Engineer: The target is a lasso peptide biosynthesis B2 protein from Xanthomonadaceae, possibly one domain of it: MQKPLGHYTEVVAIVLAAKLRLELLPFAQVLDRVARGRRSAGVWNASSPAPEEDRLIRAAAVFRQVRLFVPVGMRCLIDSLALVKFLQKRKLHANIVFGVAIDPFSAHCWVQAGDLVLNDTLGNVASHIPIRVV

The starting binder is a nanobody: QVQLQESGGGLVQAGDSLRLSCTTSGSFFRLPYMGWFRQAPGEEREFGASITSRGRTEYADSVKGRFTISRDNAKNTVYLQMNSLKAEDTAVYYCAARLRTVVEPYPPYRYWGQGTQVTVSS

Structure prediction before any mutation:
């Protein structure tokens, strides 16, 4: 299995940028940057849905494999921001979904394209009610 | 939260066609992965057909060629067109929904409708 140096350095840069933006910017501004990045990556294209979904699955898998070797703690928000950015650079579209559980209160987020969750189990997703999508 | 409502069931003659509808409402971000299942009296619930949010379909061998699943994303509705109905198609038909995930293969369907009766007389 090949893990090219370019993917590692790219993922590290993206994860660090997400972490830094969360530390330095108001949360609303971080989310606005995600929305702007999606618009700059172009319009979603349904002309070949099966190849696009396959590309999404493969890119998400690469991100997950490389992410394991990045020395930054795994957190749902940092990783969701980073994954969306990684996909946007490849002209692949996905959203961050924010959800809450109430009893007891819990906030969580994940990355989703259509009916496909890219970075979480369905148990975790199903235990939270979606309240915002970016 | 998520609610599924089937409609379109009824009594028909063998050889007839029938179209079932399933409308989703509630807390889905986008239209989910949808399936149609059926349960004849005294039998276990069995898979009939499924469709992804992008329209990719799958069918059980027993209905392939006779049933067609489709969706209208604007109406949050999934359809099951059932042609050349046979007496053995008599069952309660259930609509079901789930998401998919790259981190686990074959998650269970988490949301189910109440079911709609289809009766095929000979």
């Amino acid at each position: 299995m090949q893990k090219p140096l370019g993917h590692y350095t790219e993922v590290v840069a993206i994860v660090l940028a997400a972490k830094l933006r969360l530390e330095l910017l108001p949360f609303a501004q971080v989310l606005d940057r995600v929305a702007r990045g999606r618009r700059s990556a172009g319009v979603w294209n349904a002309s070949s849905p099966a190849p696009e979904e396959d590309r999404l699955i493969r890119a998400a898998a690469v991100f997950r494999q490389v992410r394991l070797f990045v020395p930054v703690g795994m957190r749902c928000l940092i990783d969701s921001l980073a994954l969306v950015k990684f996909l946007q650079k490849r002209k692949l579209h996905a959203n961050i979904v924010f959800g809450v559980a109430i009893d007891p209160f819990s906030a969580h987020c994940w990355v989703q394209a259509g009916d496909l969750v890219l970075n979480d189990t369905l148990g975790n997703v199903a235990s939270h009610i979606p309240i915002r999508v970016v | 939260q998520v609610q599924l409502q089937e409609s379109g069931g009824g009594l028909v003659q063998a050889g007839d066609s029938l179209r079932l509808s399933c409308t989703t409402s509630g807390s889905f971000f986008r239209l989910p992965y949808m399936g149609w299942f059926r349960q004849a009296p005294g039998e276990e619930r069995e898979f009939g057909a499924s469709i992804t949010s992008r329209g990719r379909t799958e069918y059980a061998d027993s209905v392939k060629g006779r049933f067609t699943i489709s969706r209208d994303n604007a109406k949050n509705t999934v359809y099951l067109q059932m042609n050349s109905l046979k007496a053995e198609d008599t069952a309660v038909y259930y609509c079901a929904a789930r998401l998919r995930t790259v981190v686990e293969p074959y998650p269970p369907y988490r949301y189910w409708g109440q079911g709609t009766q289809v009766t095929v007389s000979s």

Where do they meet?

Analyst: Mainly where the binder's CDR3 runs along the target loop from Asp115 to Thr121 and reaches nearby helices. CDR1 touches neighboring strands, and CDR2 meets target Asp115. Numbering is sequential along each chain, not by antibody convention. All structures and binding effects here are computed predictions, not laboratory measurements.

Engineer: What about serine in place of binder Phe29, with aspartate in place of Glu104?

Analyst: Phe29 lies against target Asn95, Val97, Gln112 and Val133; Glu104 touches target Thr121 and hydrogen-bonds to Leu122's backbone. The modelled interaction gets weaker, and no reliable pose emerges. Both side chains shrink, so either could be responsible.

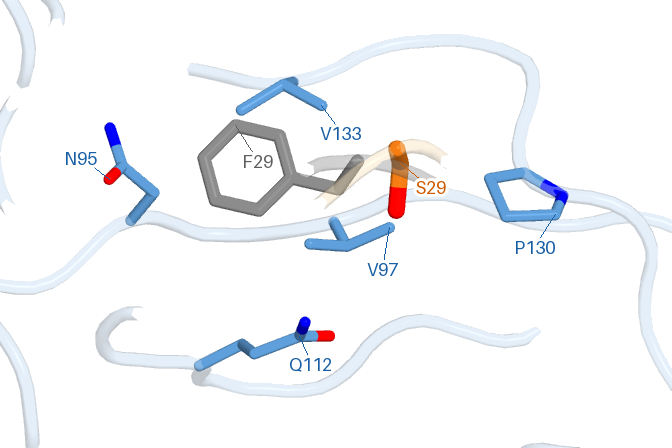
Serine (orange) in place of binder Phe29 (gray), with target Asn95, Val97, Gln112 and Val133 in blue. Here and below, any dashes link polar atoms that lie close in one sampled model; the text counts only contacts that most of the models share.

Engineer: And glutamate in place of both Leu99 and Arg100?

Analyst: Leu99 contacts target Asp115, Val117 and Leu122. Arg100 forms salt bridges with target Glu53 and Asp115, touches Leu116, and pairs backbones with Asp115 and Val117. This variant is computed to be strongly unfavorable. Its placement is uncertain, but the added negative charges probably repel this acidic patch.

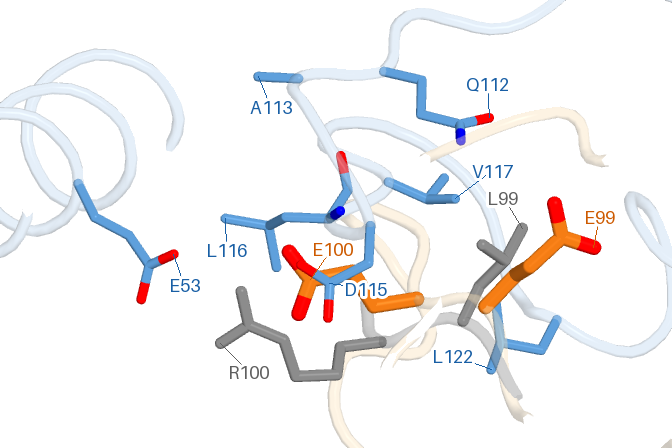
Glutamates in place of Leu99 and Arg100, overlaid on the earlier pose near target Glu53 and Asp115.

Engineer: Leucine in place of Phe29, with threonine in place of Tyr33?

Analyst: Phe29 covers the target strands, while Tyr33 touches target Asp115 and makes a backbone hydrogen bond to it. The pair is predicted to be neutral. Leu29 only grazes target Pro130, Thr33 hydrogen-bonds to Asp115, and some CDR3 packing disappears. Phe29's ring seems dispensable, at least in this combination.

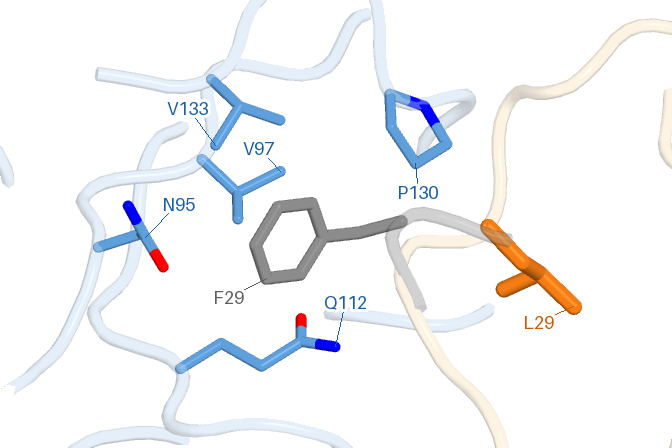
Leucine in place of Phe29, near target Val97, Gln112 and Pro130.

Engineer: What does threonine in place of Leu99 do?

Analyst: Leu99 rests on target Asp115, Val117 and Leu122. The change is predicted to be deleterious. There is no dependable pose, but a shorter, more polar side chain plausibly covers Val117 less well.

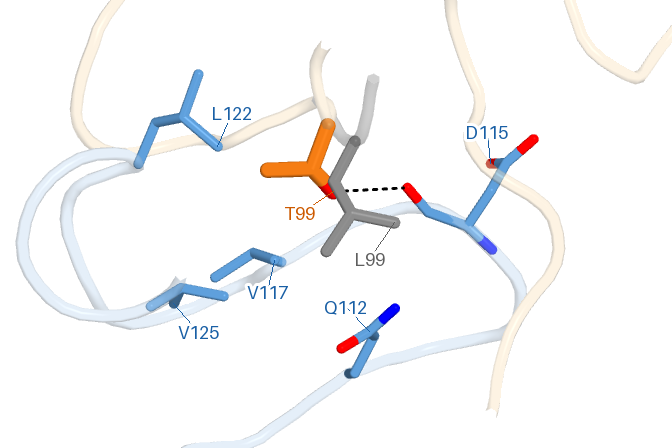
Threonine in place of Leu99, near target Asp115, Val117 and Leu122.

Engineer: Isoleucine in place of Val103?

Analyst: Val103 sits against target Asn119, Asp120 and Thr121. The modelled interaction is essentially unchanged. Isoleucine retains Asn119 and Asp120 but loses Thr121, and its extra bulk finds no new partner.

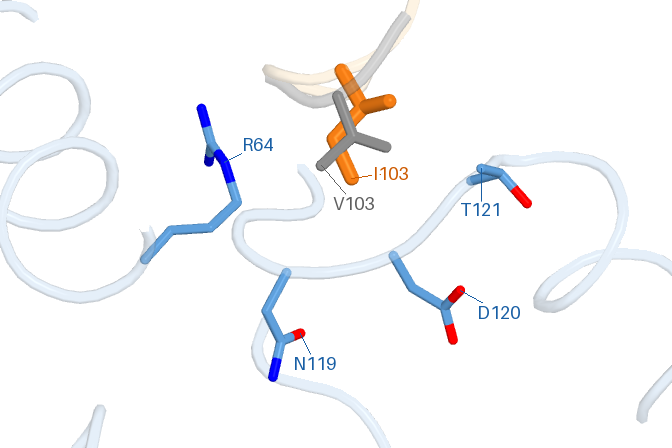
Isoleucine in place of Val103, near target Asn119, Asp120 and Thr121.

Engineer: How about methionine in place of Arg100?

Analyst: Arg100 bridges target Glu53 and Asp115. With this change alone, the modelled interaction gets much weaker, leaving no trustworthy pose. Methionine is long but uncharged, which suggests the positive charge matters.

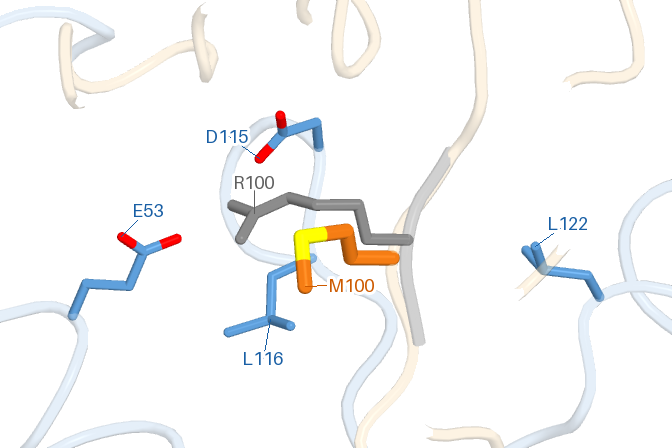
Methionine in place of Arg100, near target Glu53 and Asp115.

Engineer: Aspartate in place of Ser53, with isoleucine in place of Arg100?

Analyst: Ser53, in CDR2, hydrogen-bonds to the side chain and backbone of target Asp115, one of Arg100's salt-bridge partners. The variant is predicted to be severely deleterious, with no settled pose. Losing arginine could suffice, so any penalty for putting an acid beside Asp115 cannot be separated out.

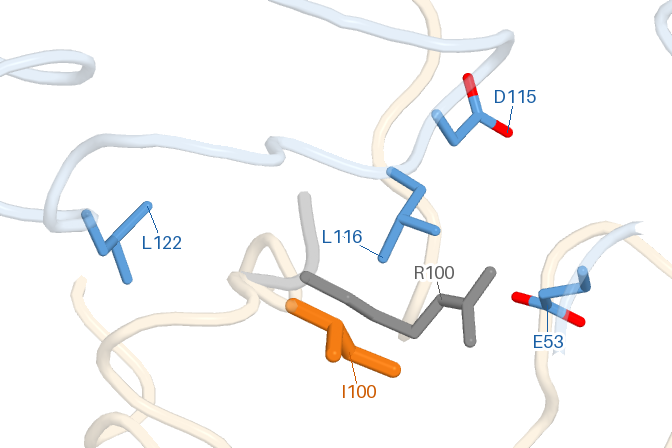
Isoleucine in place of Arg100, near target Glu53 and Asp115.

Engineer: Phenylalanine in place of Leu99, with glutamate in place of Arg100?

Analyst: Both original residues hold target Asp115 and Val117, and Arg100 also reaches Glu53. The combination is computed to be highly unfavorable. Its geometry is unresolved; charge reversal is the likely cause, and phenylalanine's own effect remains unknown.

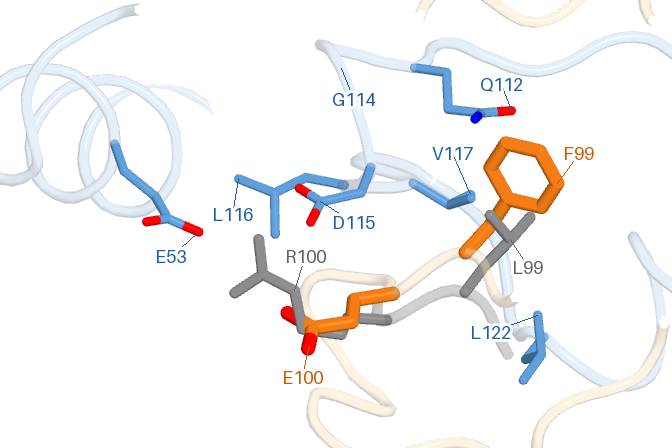
Phenylalanine and glutamate in place of Leu99 and Arg100, near target Glu53, Asp115 and Val117.

Engineer: What happens with tryptophan in place of Thr101?

Analyst: Thr101 hydrogen-bonds to the target backbone at Val117 and Asp120, and nestles against Val117 and Leu122. The modelled interaction gets far weaker. No convincing pose results, but the bulky ring probably cannot fit where that small hydroxyl-bearing side chain sits.

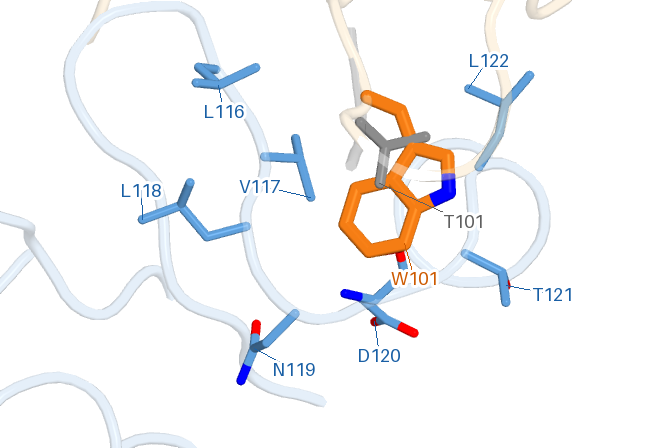
Tryptophan in place of Thr101, near target Val117, Asp120 and Leu122.

Engineer: And tryptophan in place of Tyr111?

Analyst: Tyr111, at the end of CDR3, only brushes target Ala126. This is predicted to be neutral. Tryptophan makes no lasting target contact, consistent with a peripheral position. The starting nanobody remains the best design so far.

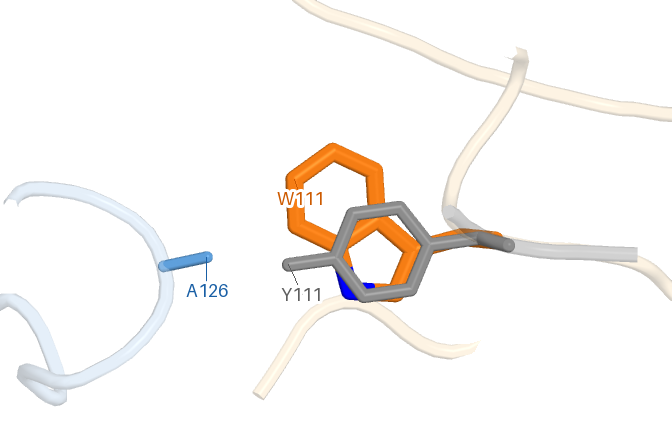
Tryptophan in place of Tyr111, near target Ala126.

Engineer: Serine in place of Thr101, with leucine in place of Val103?

Analyst: Thr101 bonds to the target backbone at Val117 and Asp120, and Val103 touches Asn119 through Thr121. The modelled interaction gets stronger, making this the best design so far. Ser101 keeps the Asp120 bond and Leu122 contact but releases Val117, while Leu103 touches target Arg64 and Asp120. Elsewhere, binder Arg54 hydrogen-bonds to target Ser48, and target Leu122 gains packing from Glu104 while losing Leu99. Leucine's reach may help, but neither change is isolated. Both carry forward.

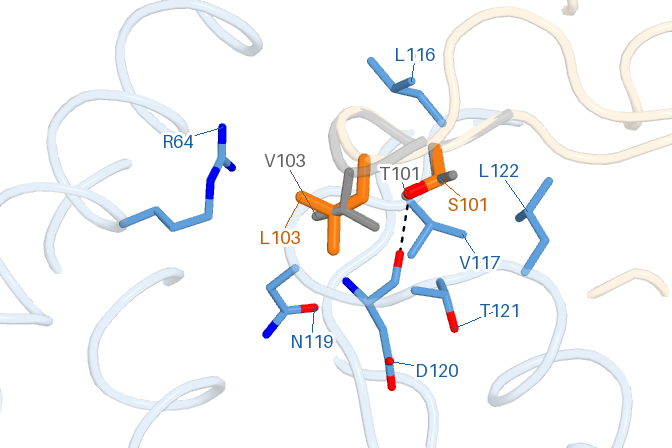
Serine and leucine in place of Thr101 and Val103, near target Arg64, Asp120 and Leu122.

Engineer: Leucine in place of Pro32?

Analyst: Pro32, in CDR1, scarcely reaches target Asp115. The change is computed to be favorable and is kept. Leucine hardly touches Asp115 either, but binder Leu31 gains packing and a backbone hydrogen bond with target Gln112, and binder Val2 meets target Pro130. Arg54's bond to target Ser48 disappears. Removing proline's constraint may let CDR1 settle more closely.

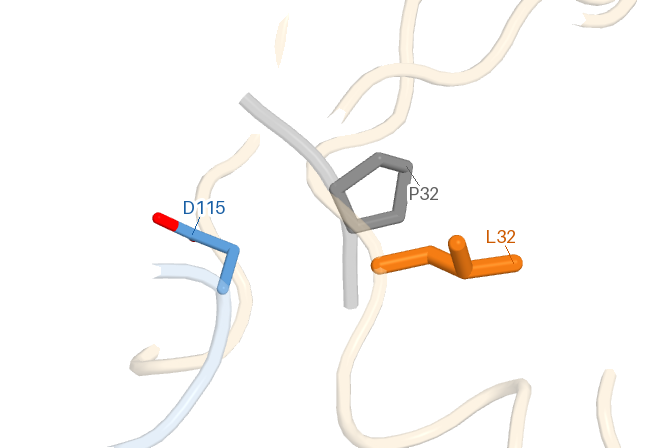
Leucine in place of Pro32, near target Asp115.

Engineer: What about histidine in place of Arg110?

Analyst: Arg110 now leans on target Leu122. The modelled interaction holds steady, so arginine stays. Histidine makes the same contact, suggesting packing matters more than charge here.

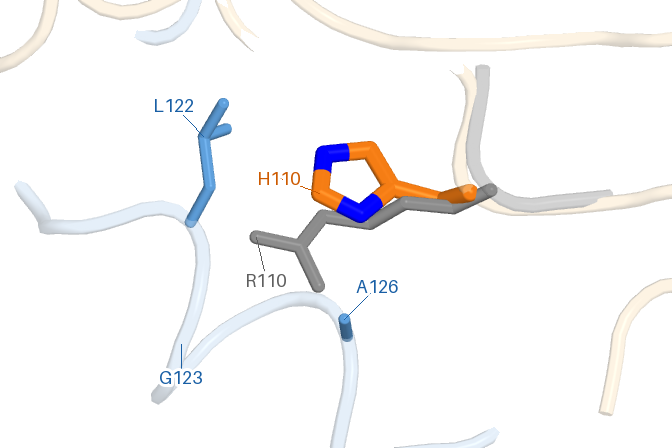
Histidine in place of Arg110, near target Leu122 and Ala126.

Engineer: Threonine in place of Tyr33, by itself?

Analyst: Tyr33 rests against target Asp115. The change is predicted to be deleterious and is dropped. Threonine hydrogen-bonds to Asp115, but binder Ser53 loses its backbone bond there, Val2 leaves target Pro130, and Leu99 leaves target Gln112. Those losses may outweigh the new bond. Since the earlier pairing with Leu29 is neutral, the cost apparently depends on context.

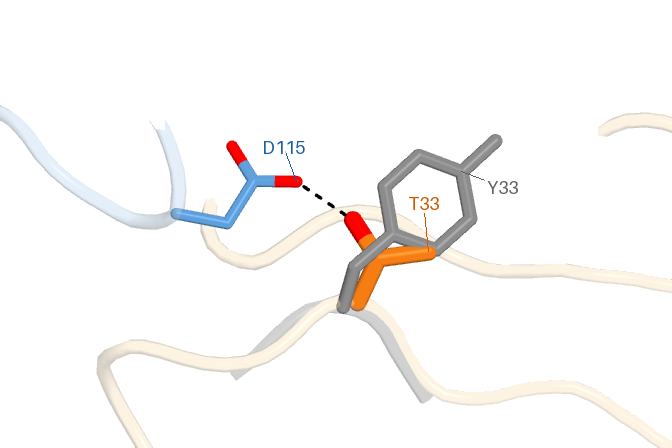
Threonine in place of Tyr33, near target Asp115.

Engineer: Glycine in place of Pro107?

Analyst: Pro107, in CDR3, presses against target Leu122. The modelled interaction gets stronger, and glycine joins the best design so far. It only skims Leu122, while binder Arg110 gains contact with target Ala126. A freer backbone may help, though the contacts alone do not explain the gain.

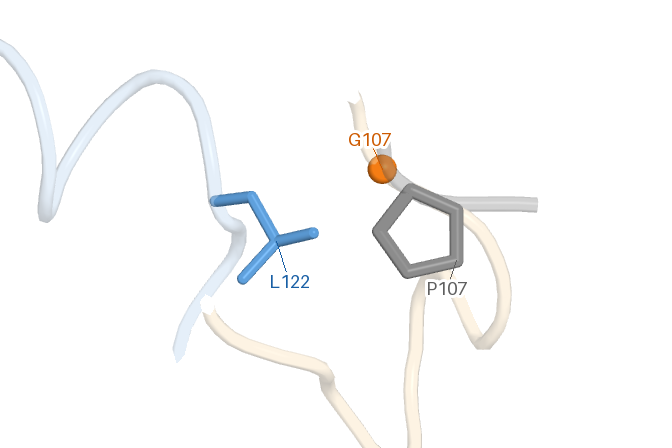
Glycine in place of Pro107, near target Leu122.

Engineer: Alanine in place of Gly107, with histidine in place of Arg110?

Analyst: Gly107 grazes target Leu122, and Arg110 touches Ala126. Together the changes are predicted to be neutral, and neither is kept. Both contacts persist, suggesting that removing proline matters more than having glycine specifically.

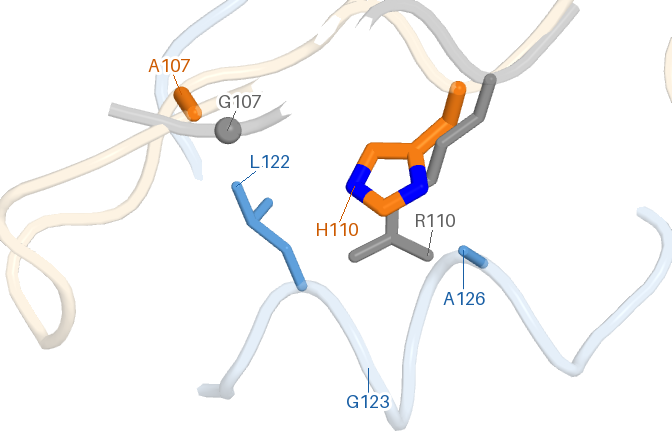
Alanine and histidine in place of Gly107 and Arg110, near target Leu122 and Ala126.

Engineer: Phenylalanine in place of Tyr33, with isoleucine in place of Val102?

Analyst: Tyr33 contacts target Asp115. Val102 sits among target Ile57, Leu116 and Leu118, pairing backbones with Val117. The modelled interaction stays about the same, so neither change carries forward. These contacts all survive, so tyrosine's hydroxyl appears unnecessary and the hydrophobic patch seems to accept isoleucine.

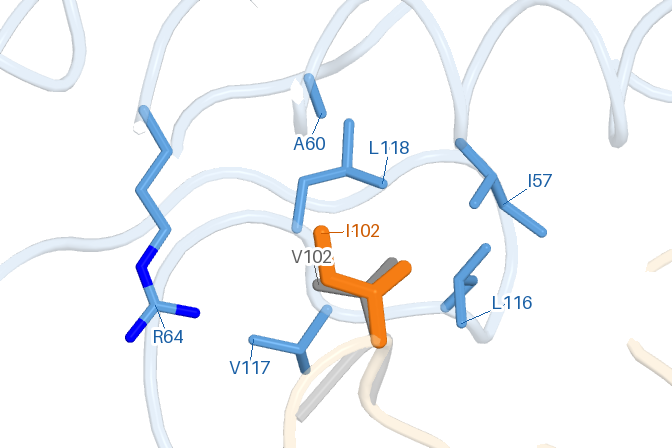
Isoleucine in place of Val102, near target Ile57, Leu116 and Leu118.

Engineer: Which design is best overall?

Analyst: The one carrying Leu32, Ser101, Leu103 and Gly107. Its interface is confidently predicted, and its modelled interaction is far stronger than the starting design's: QVQLQESGGGLVQAGDSLRLSCTTSGSFFRLLYMGWFRQAPGEEREFGASITSRGRTEYADSVKGRFTISRDNAKNTVYLQMNSLKAEDTAVYYCAARLRSVLEPYGPYRYWGQGTQVTVSS

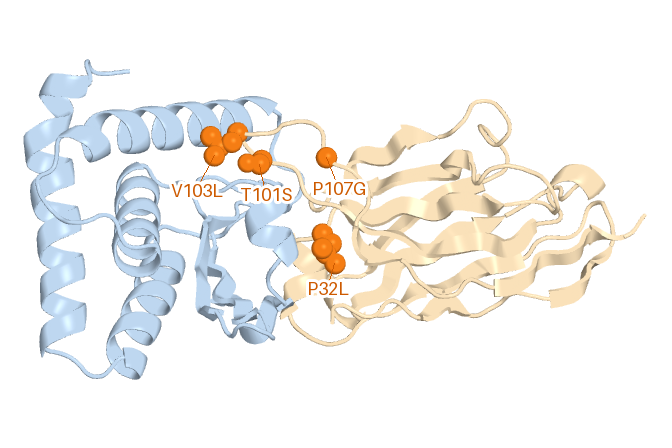
The final complex, with the target pale blue, the binder pale orange and changed side chains as orange spheres.

Engineer: What does this target want from a binder?

Analyst: The predictions favor a CDR3 that pairs backbones with target Asp115 and Val117, anchored by Arg100 against target Glu53 and Asp115. Around it, they favor leucine at binder position 99, a small hydroxyl-bearing residue at 101, valine or isoleucine at 102, and an aliphatic residue at 103, with Ser101 and Leu103 preferred as a pair. Binder Ser53 and an aromatic ring at 33 support the Asp115 contact, while Leu31 holds target Gln112 and Glu104 holds target Leu122.

They also favor replacing the prolines at binder positions 32 and 107, and tolerate some variation at 110 and 111. They disfavor removing or reversing the charge at 100, putting a short polar residue at 99, and crowding 101 with a large ring.